User: The target is putative aldolase class 2 protein RP493.

Target sequence: MRVSLDGNVIEGTEYQYNKTGYIIHGFVYQARKDIQAIFHLHTPSIVAVSSLKDGLLPISQWALHFYNKISYHNYDSLALSNTEGKRLIADLKENFVMLMRNHGSITCGRTIQEAMFYTYHLEQACKTQCLTLAMNRELSIPSEEICSKAVKDLLSFESNLGERDWHAWVRLIKSKL

Starting minibinder: ITVHLSIDDDDDDDDKRATLKVKLPNFTIEVNVRFDDDEDADEKLKQVILAILPFLRFLGFDDAFDEIVDLDDS

Co-folded model of the target and the binder:
């Protein structure tokens, strides 16, 4: 399949099924020129954690990737208005990951590999947190100093965040085909 | 299962966007990537397809996985 790069006749017109897209993506891309890819998920685990007043807790290594780097947005309606878009951008701040309360998540990346990296770890963090909280026991929560060091270490392991995970996932998918 | 795959042009921007959205009874996953006019649109569509597949497999939606794999083969 091919698409015209000059904006004229599109060779792959069968790939343009609908000219649709969420208004949210446009607002994010306009406000954040560093963002190249966006995931939006409505999984049970993410919706559940998005419904918690305290949100994502630093109780797993997956969750520590987001320590002090996650934004929250109060979900009022479908994000179809300019007012909602502006509020969402203000809530996102300089972060790449946002929980939309009672709704789902937005995970952004400077590359699609980075966005996928954040998406995977957020899903795992939320899923694990749901399991942990269901036990209804006292939590082992690391100190602020430990959490701050952990997020720094976890996000600095590679120069292009998510590339190793991407290659591993592509290899896994091809082996299952 | 509902699968939406599209390329969209922004009227106010030189960037294009590739979107893949998969809607299942119990969850939705959408991936969007932007790219400029000199980038290969087919390659971007392959990227969004490849990006969504692990989550379909990981979450146990094999029928959706198989349908999306067929898109990648074309």
């Amino acid at each position: 399949m091919r698409v015209s790069l000059d904006g004229n006749v599109i060779e792959g017109t069968e790939y343009q099924y609908n000219k649709t897209g969420y208004i949210i993506h446009g607002f994010v891309y306009q406000a954040r020129k560093d963002i190249q890819a966006i995931f939006h998920l409505h999984t049970p685990s993410i919706v559940a954690v998005s419904s918690l007043k305290d949100g994502l807790l630093p109780i797993s290594q997956w969750a520590l990737h987001f320590y002090n780097k996650i934004s929250y947005h109060n979900y009022d309606s479908l994000a179809l208005s300019n007012t909602e878009g502006k509020r969402l951008i203000a809530d996102l701040k300089e972060n790449f990951v946002m929980l939309m309360r009672n709704h789902g998540s937005i995970t952004c990346g400077r590359t699609i590999q980075e966005a996928m990296f954040y998406t995977y770890h957020l899903e795992q963090a939320c899923k694990t947190q749901c399991l942990t909280l269901a036990m209804n026991r006292e939590l082992s929560i690391p100190s602020e100093e430990i959490c701050s060091k952990a997020v720094k270490d976890l996000l600095s392991f590679e120069s292009n965040l998510g590339e190793r995970d991407w290659h591993a996932w592509v290899r896994l998918i091809k082996s299952k085909l | 299962i509902t699968v939406h795959l599209s390329i969209d042009d922004d009227d106010d921007d030189d960037d294009k966007r590739a979107t893949l959205k998969v809607k299942l009874p119990n969850f939705t996953i959408e991936v969007n990537v932007r790219f400029d006019d000199d980038e290969d649109a087919d390659e971007k569509l392959k990227q969004v397809i490849l990006a969504i597949l692990p989550f379909l497999r990981f979450l146990g939606f094999d029928d959706a996985f198989d349908e999306i794999v067929d898109l990648d083969d074309s």

All structures and outcomes here are computed predictions, not laboratory measurements.

Round 1 mutates the binder with V31F+E39L. V31, in strand 3, rests on the target's F39, while loop residue E39 has no lasting contact. What happens?

Advisor: Computed binding goes down sharply. F31 spreads over the target's A37, I38, F39 and I112, but the binder moves and loses its backbone hydrogen bond from T28 to target H42. The ring may be too bulky here, though L39 could share the blame.

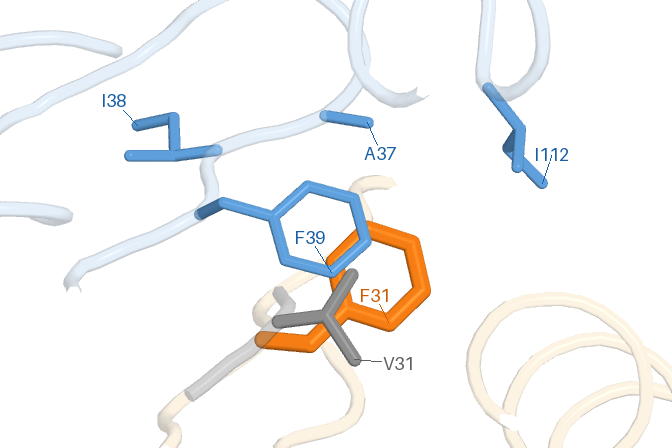
V31F beside target A37, I38, F39 and I112, with the old side chain gray, the new one orange and target residues blue. The close-ups each come from a single predicted structure, whose polar contacts are dashed; the text follows the consensus of the predictions, so the two can differ.

User: Round 2 is R17F+V69I. R17, in strand 2, lies against target Y29, and V69, in helix 2, against target L177.

Advisor: The pair is predicted to be tolerated, but is not kept. F17 meets both Y22 and Y29 on the target, while I69 loses its contact. The gain and loss may cancel.

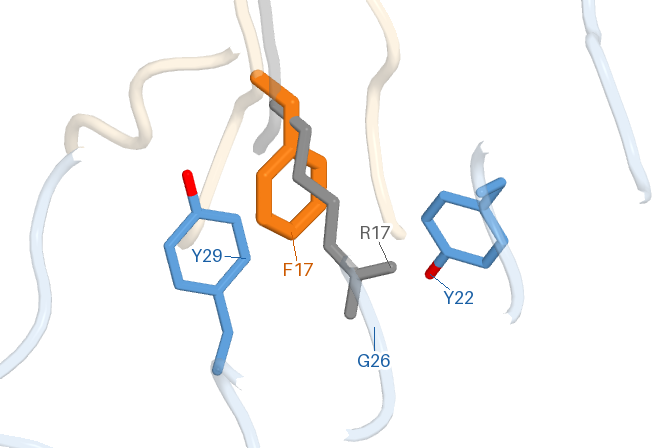
R17F with target Y22, G26 and Y29.

User: What about N26W+N32Y? Loop residue N26 grazes target H42 and P44. N32, in strand 3, touches target H25 and hydrogen-bonds to Y29 and I38.

Advisor: Predicted binding is reduced. Y32 keeps the backbone bonds but loses the side-chain bond to target Y29, and W26 only brushes P44. The small amide probably fits better at 32, although neither mutation is isolated.

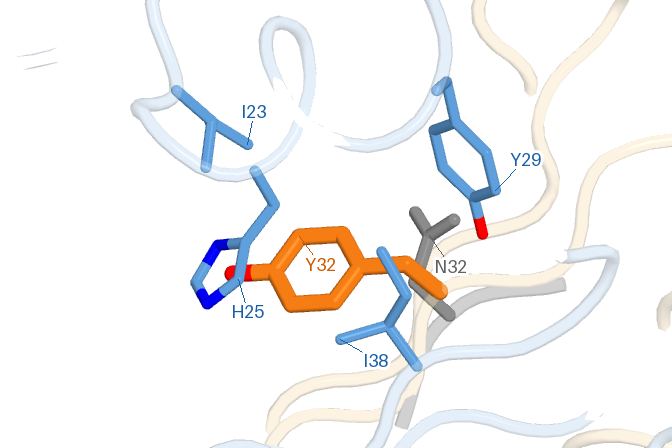
N32Y with target I23, H25, Y29 and I38.

User: Round 4 is E39A+D42Y. Neither E39 nor D42, in helix 1, holds a contact with the target.

Advisor: This is expected to hurt. Y42 reaches target L5 as the binder repositions, while A39 stays clear. The contacts do not explain the decline.

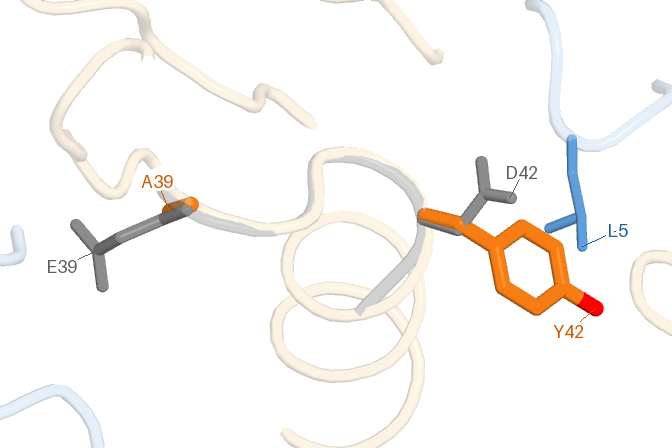
D42Y and E39A with target L5, the old binder overlaid on the new pose.

User: And S6L+D42E? S6, in strand 1, skims target Y15, and D42 sits off the interface.

Advisor: Predicted binding is essentially unchanged, so the starting design remains the running best. L6 touches target G7, apparently to little effect, and E42 keeps the negative charge without finding a partner.

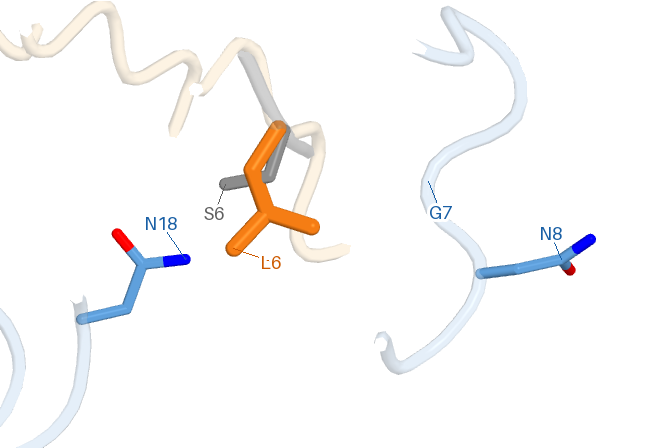
S6L with target G7, N8 and N18, the old binder overlaid on the new pose.

User: Round 6 is I7F+A51R. I7, in strand 1, lightly touches target V3. A51, in helix 1, nestles against target F39, I112 and W166.

Advisor: The pair is predicted to be very damaging. F7 has no lasting contact, R51 loses target F39, and the displaced binder gives up its backbone bond to H42. A long, charged side chain probably fits this hydrophobic patch poorly.

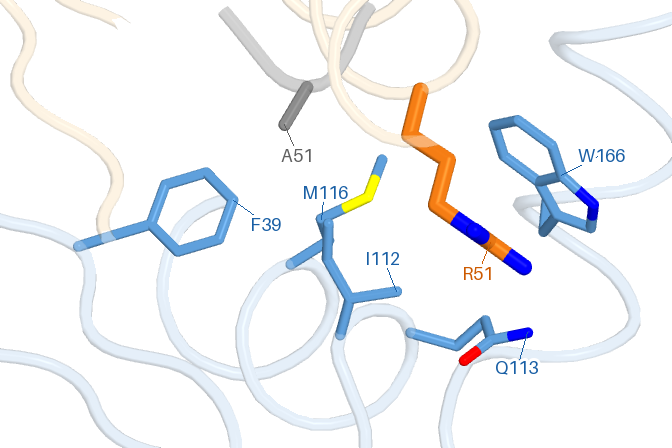
A51R with target F39, I112, Q113, M116 and W166.

User: How does L5W+R34A fare? L5, in strand 1, has no regular partner. R34, in strand 3, hydrogen-bonds to the backbone of target Y29, R32, K33, I35 and Q36.

Advisor: Computed binding goes down. W5 finds target Y15, but A34 keeps only the bonds made by its own backbone, to Y29 and Q36. Arginine's reach into the target loop likely outweighs any repulsion from K33 there.

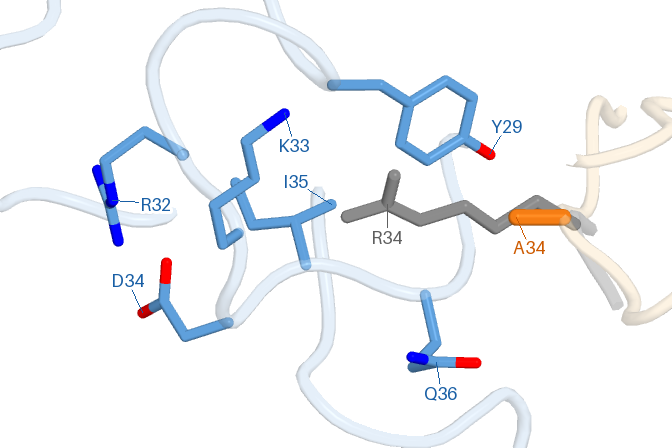
R34A with target Y29, R32, K33, D34, I35 and Q36.

User: Round 8 is D42Y+V48L, both in helix 1. D42 makes no contact, and V48 just reaches target I112.

Advisor: It is predicted to be harmful. The binder shifts, yet Y42 has no stable partner and L48 still only grazes target I112. Both designs containing D42Y have fallen behind, with no clear cause in the contacts.

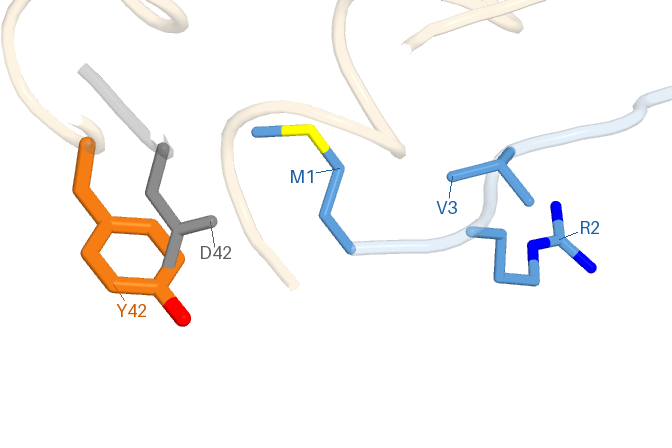
D42Y with target M1, R2 and V3.

User: What of D38E+L59V? Loop residue D38 does not engage the target, while L59, in helix 1, leans on target E123.

Advisor: Predicted binding is reduced. E38 stays unengaged and V59 still meets target E123, but the binder moves and its R34 loses the bonds to target R32, K33 and I35. That indirect loss may be the cost.

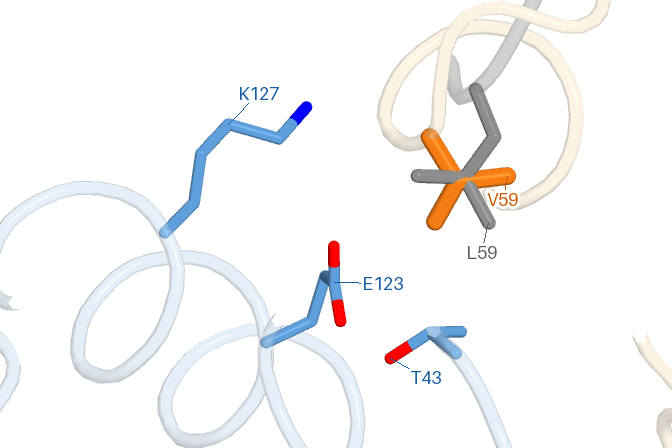
L59V with target T43, E123 and K127.

User: Round 10 is V48L+A51M. V48 brushes target I112, and A51 sits against target F39, I112 and W166.

Advisor: These mutations are expected to hurt. L48 loses contact. M51 adds target Q113 and M116 but leaves F39, and the backbone bond to H42 disappears. Even uncharged bulk may wedge the helix out of place, though V48L could contribute.

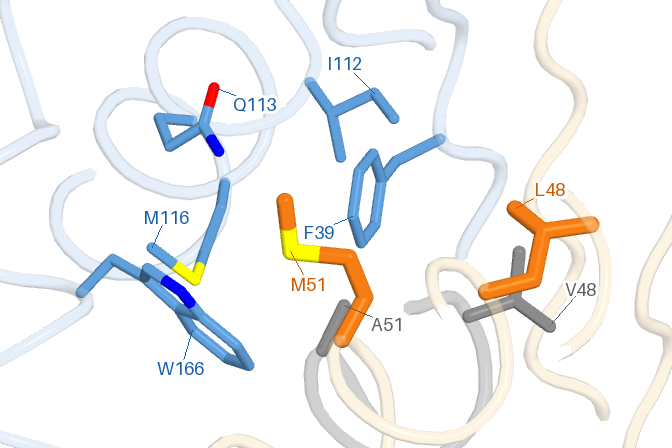
A51M and V48L with target F39, I112, Q113, M116 and W166.

User: And T28L+A51G? T28, in strand 3, touches target H42 and bonds to its backbone. A51 faces the target's hydrophobic patch at F39, I112 and W166.

Advisor: This is predicted to be advantageous and becomes the running best. L28 retains the backbone bond and covers both H40 and H42 on the target, while G51 only skims F39, M116 and W166. Leucine may cover the histidines better, and glycine may let the helix settle, but their effects cannot be separated.

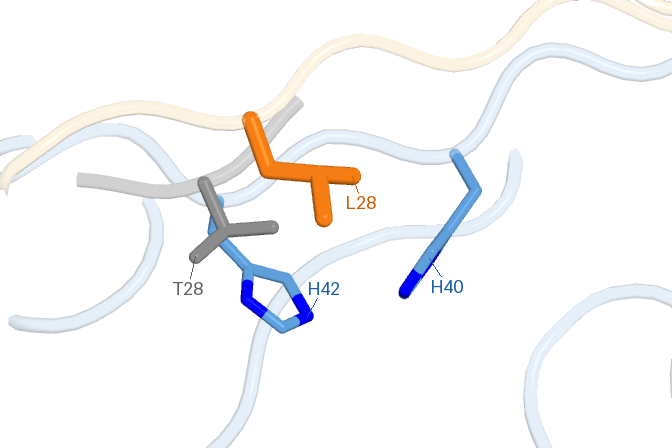
T28L with target H40 and H42.

User: Round 12 adds I7V+F55M to that design. I7 now has no lasting contact. F55, in helix 1, lies among target F39, M116, T119, Y120 and W169.

Advisor: The pair is predicted to be harmless, and the running best stands. V7 forms backbone bonds with target Q16 and N18, and M55 keeps all of phenylalanine's neighbours except F39. Methionine seems an adequate hydrophobic substitute, unless V7 masks a loss.

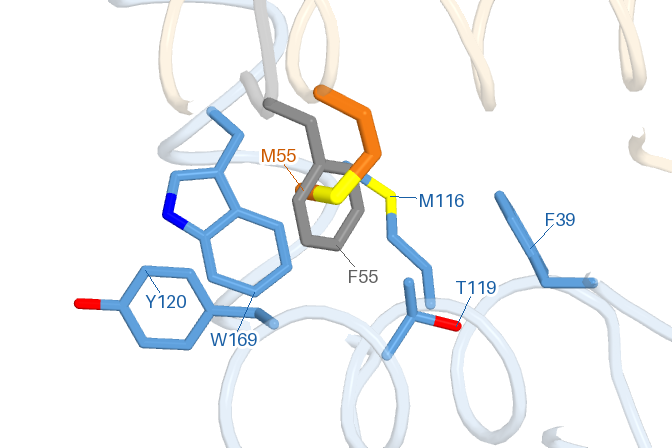
F55M with target F39, M116, T119, Y120 and W169.

User: What about E30D+N32P, both in strand 3? Each original residue touches target H25. Their backbones bond to target H40 and I38 respectively, and N32 also bonds to Y29.

Advisor: Computed binding falls steeply, and the binder cannot be placed reliably, so its new contacts are unknown. Proline lacks a backbone NH and aspartate is a poor strand former, so the pairing with the target's strand probably fails.

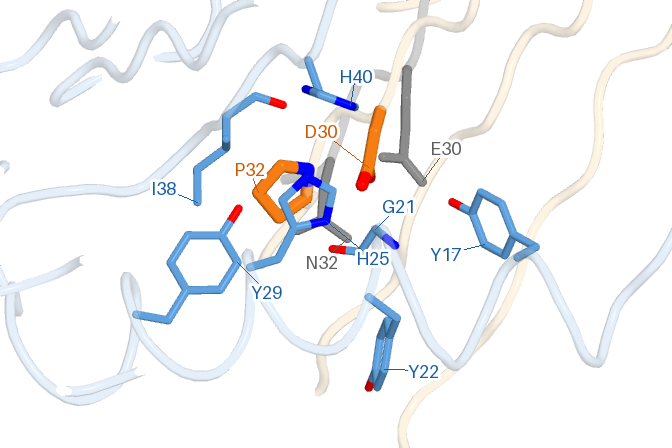
E30D and N32P overlaid on the earlier pose, with target Y17, G21, Y22, H25, Y29, I38 and H40.

User: Round 14 is F55R+R57A, in helix 1. F55 occupies the hydrophobic site around target M116, and R57 lies near the similarly charged target K176.

Advisor: This is expected to hurt badly. A57 removes that charge pairing, but R55 keeps only target M116 and W169, losing F39, T119 and Y120. Since methionine appears acceptable at 55, charge in a hydrophobic site is the likelier problem.

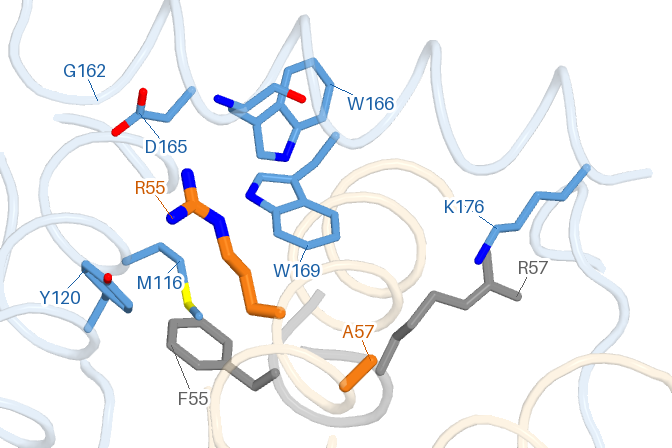
F55R and R57A with target M116, Y120, G162, D165, W166, W169 and K176.

User: How about F27E+D72L? Loop residue F27 rests on target T43, and D72, in helix 2, has no persistent contact.

Advisor: Predicted binding is improved, making this the running best. E27 touches target T43 and P44, and L72 grazes I173. The binder's L53 and F65 gain target W169, while its L28 loses H40. Better helix packing may be the reason, but neither mutation can be credited alone.

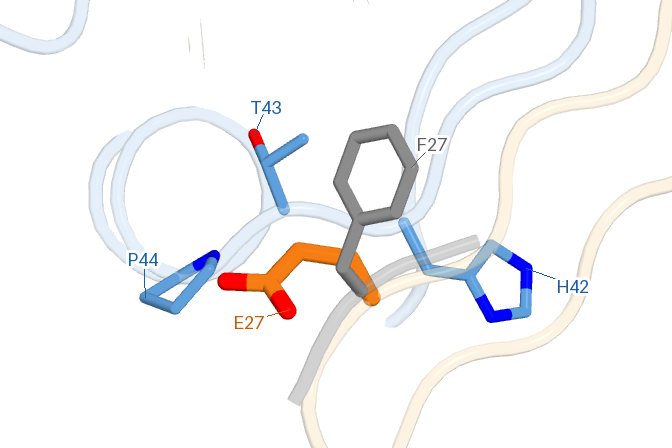
F27E with target H42, T43 and P44.

User: Round 16 applies E27K+V31W to that design. E27 contacts target T43 and P44, and V31 contacts target F39.

Advisor: The combination is predicted to be highly damaging. K27 loses target P44. W31 still meets F39, but binder Q47 and L50 come away from target I112 and W166. As with V31F, a large ring may crowd the interface, though the charge reversal could also matter.

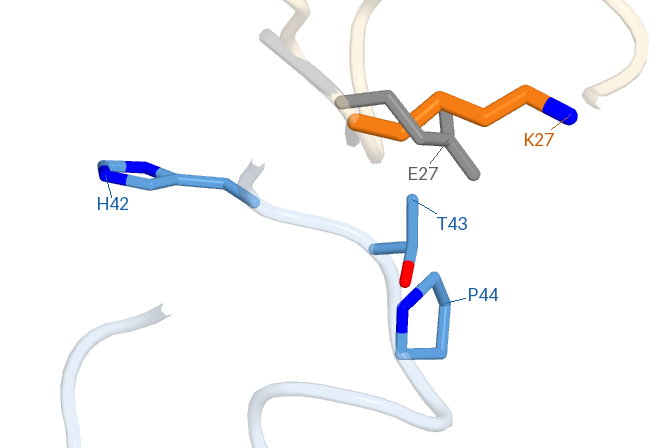
E27K with target H42, T43 and P44.

User: Which design is best overall?

Advisor: The one carrying F27E+T28L+A51G+D72L. Its predicted binding is far better than the starting design's, and its interface is modelled with confidence.

Final sequence: ITVHLSIDDDDDDDDKRATLKVKLPNELIEVNVRFDDDEDADEKLKQVILGILPFLRFLGFDDAFDEIVDLLDS

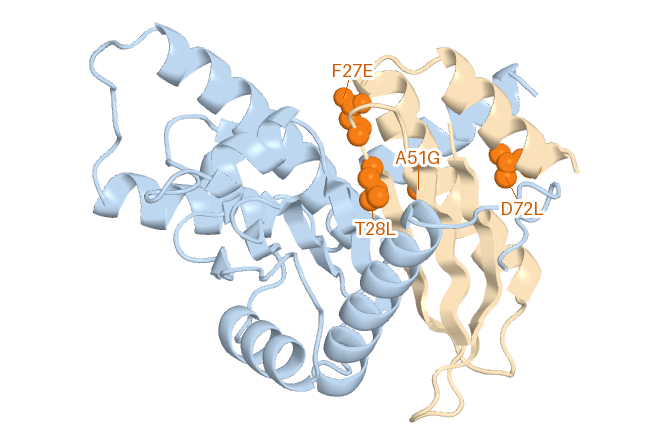
The final complex, with the target pale blue, the binder pale orange and the side chains that differ from the start as orange spheres.

User: What does this target want from a binder?

Advisor: The predictions favor a strand paired with the target's own, with a helix alongside. Binder positions 28, 30, 32 and 34 make backbone bonds to target H42, H40, I38 and Q36. Leucine suits 28, a compact valine suits 31, asparagine at 32 bonds to target Y29, and arginine at 34 grips the neighbouring loop.

In the helix, they favor a very small residue at 51 and a hydrophobic one, phenylalanine or perhaps methionine, at 55. Nonpolar residues at binder 50, 53, 54 and 65 cover target W166, W169 and I173. Glutamate at 27 and leucine at 72 are favored as a pair.

They argue against aromatic bulk at binder position 31, long side chains at 51, arginine at 55, proline in the pairing strand and trimming R34. Each of these preferences is inferred from paired mutations. Extra contacts from strand 1 bring no evident predicted gain, especially when the central strand and helix lose theirs.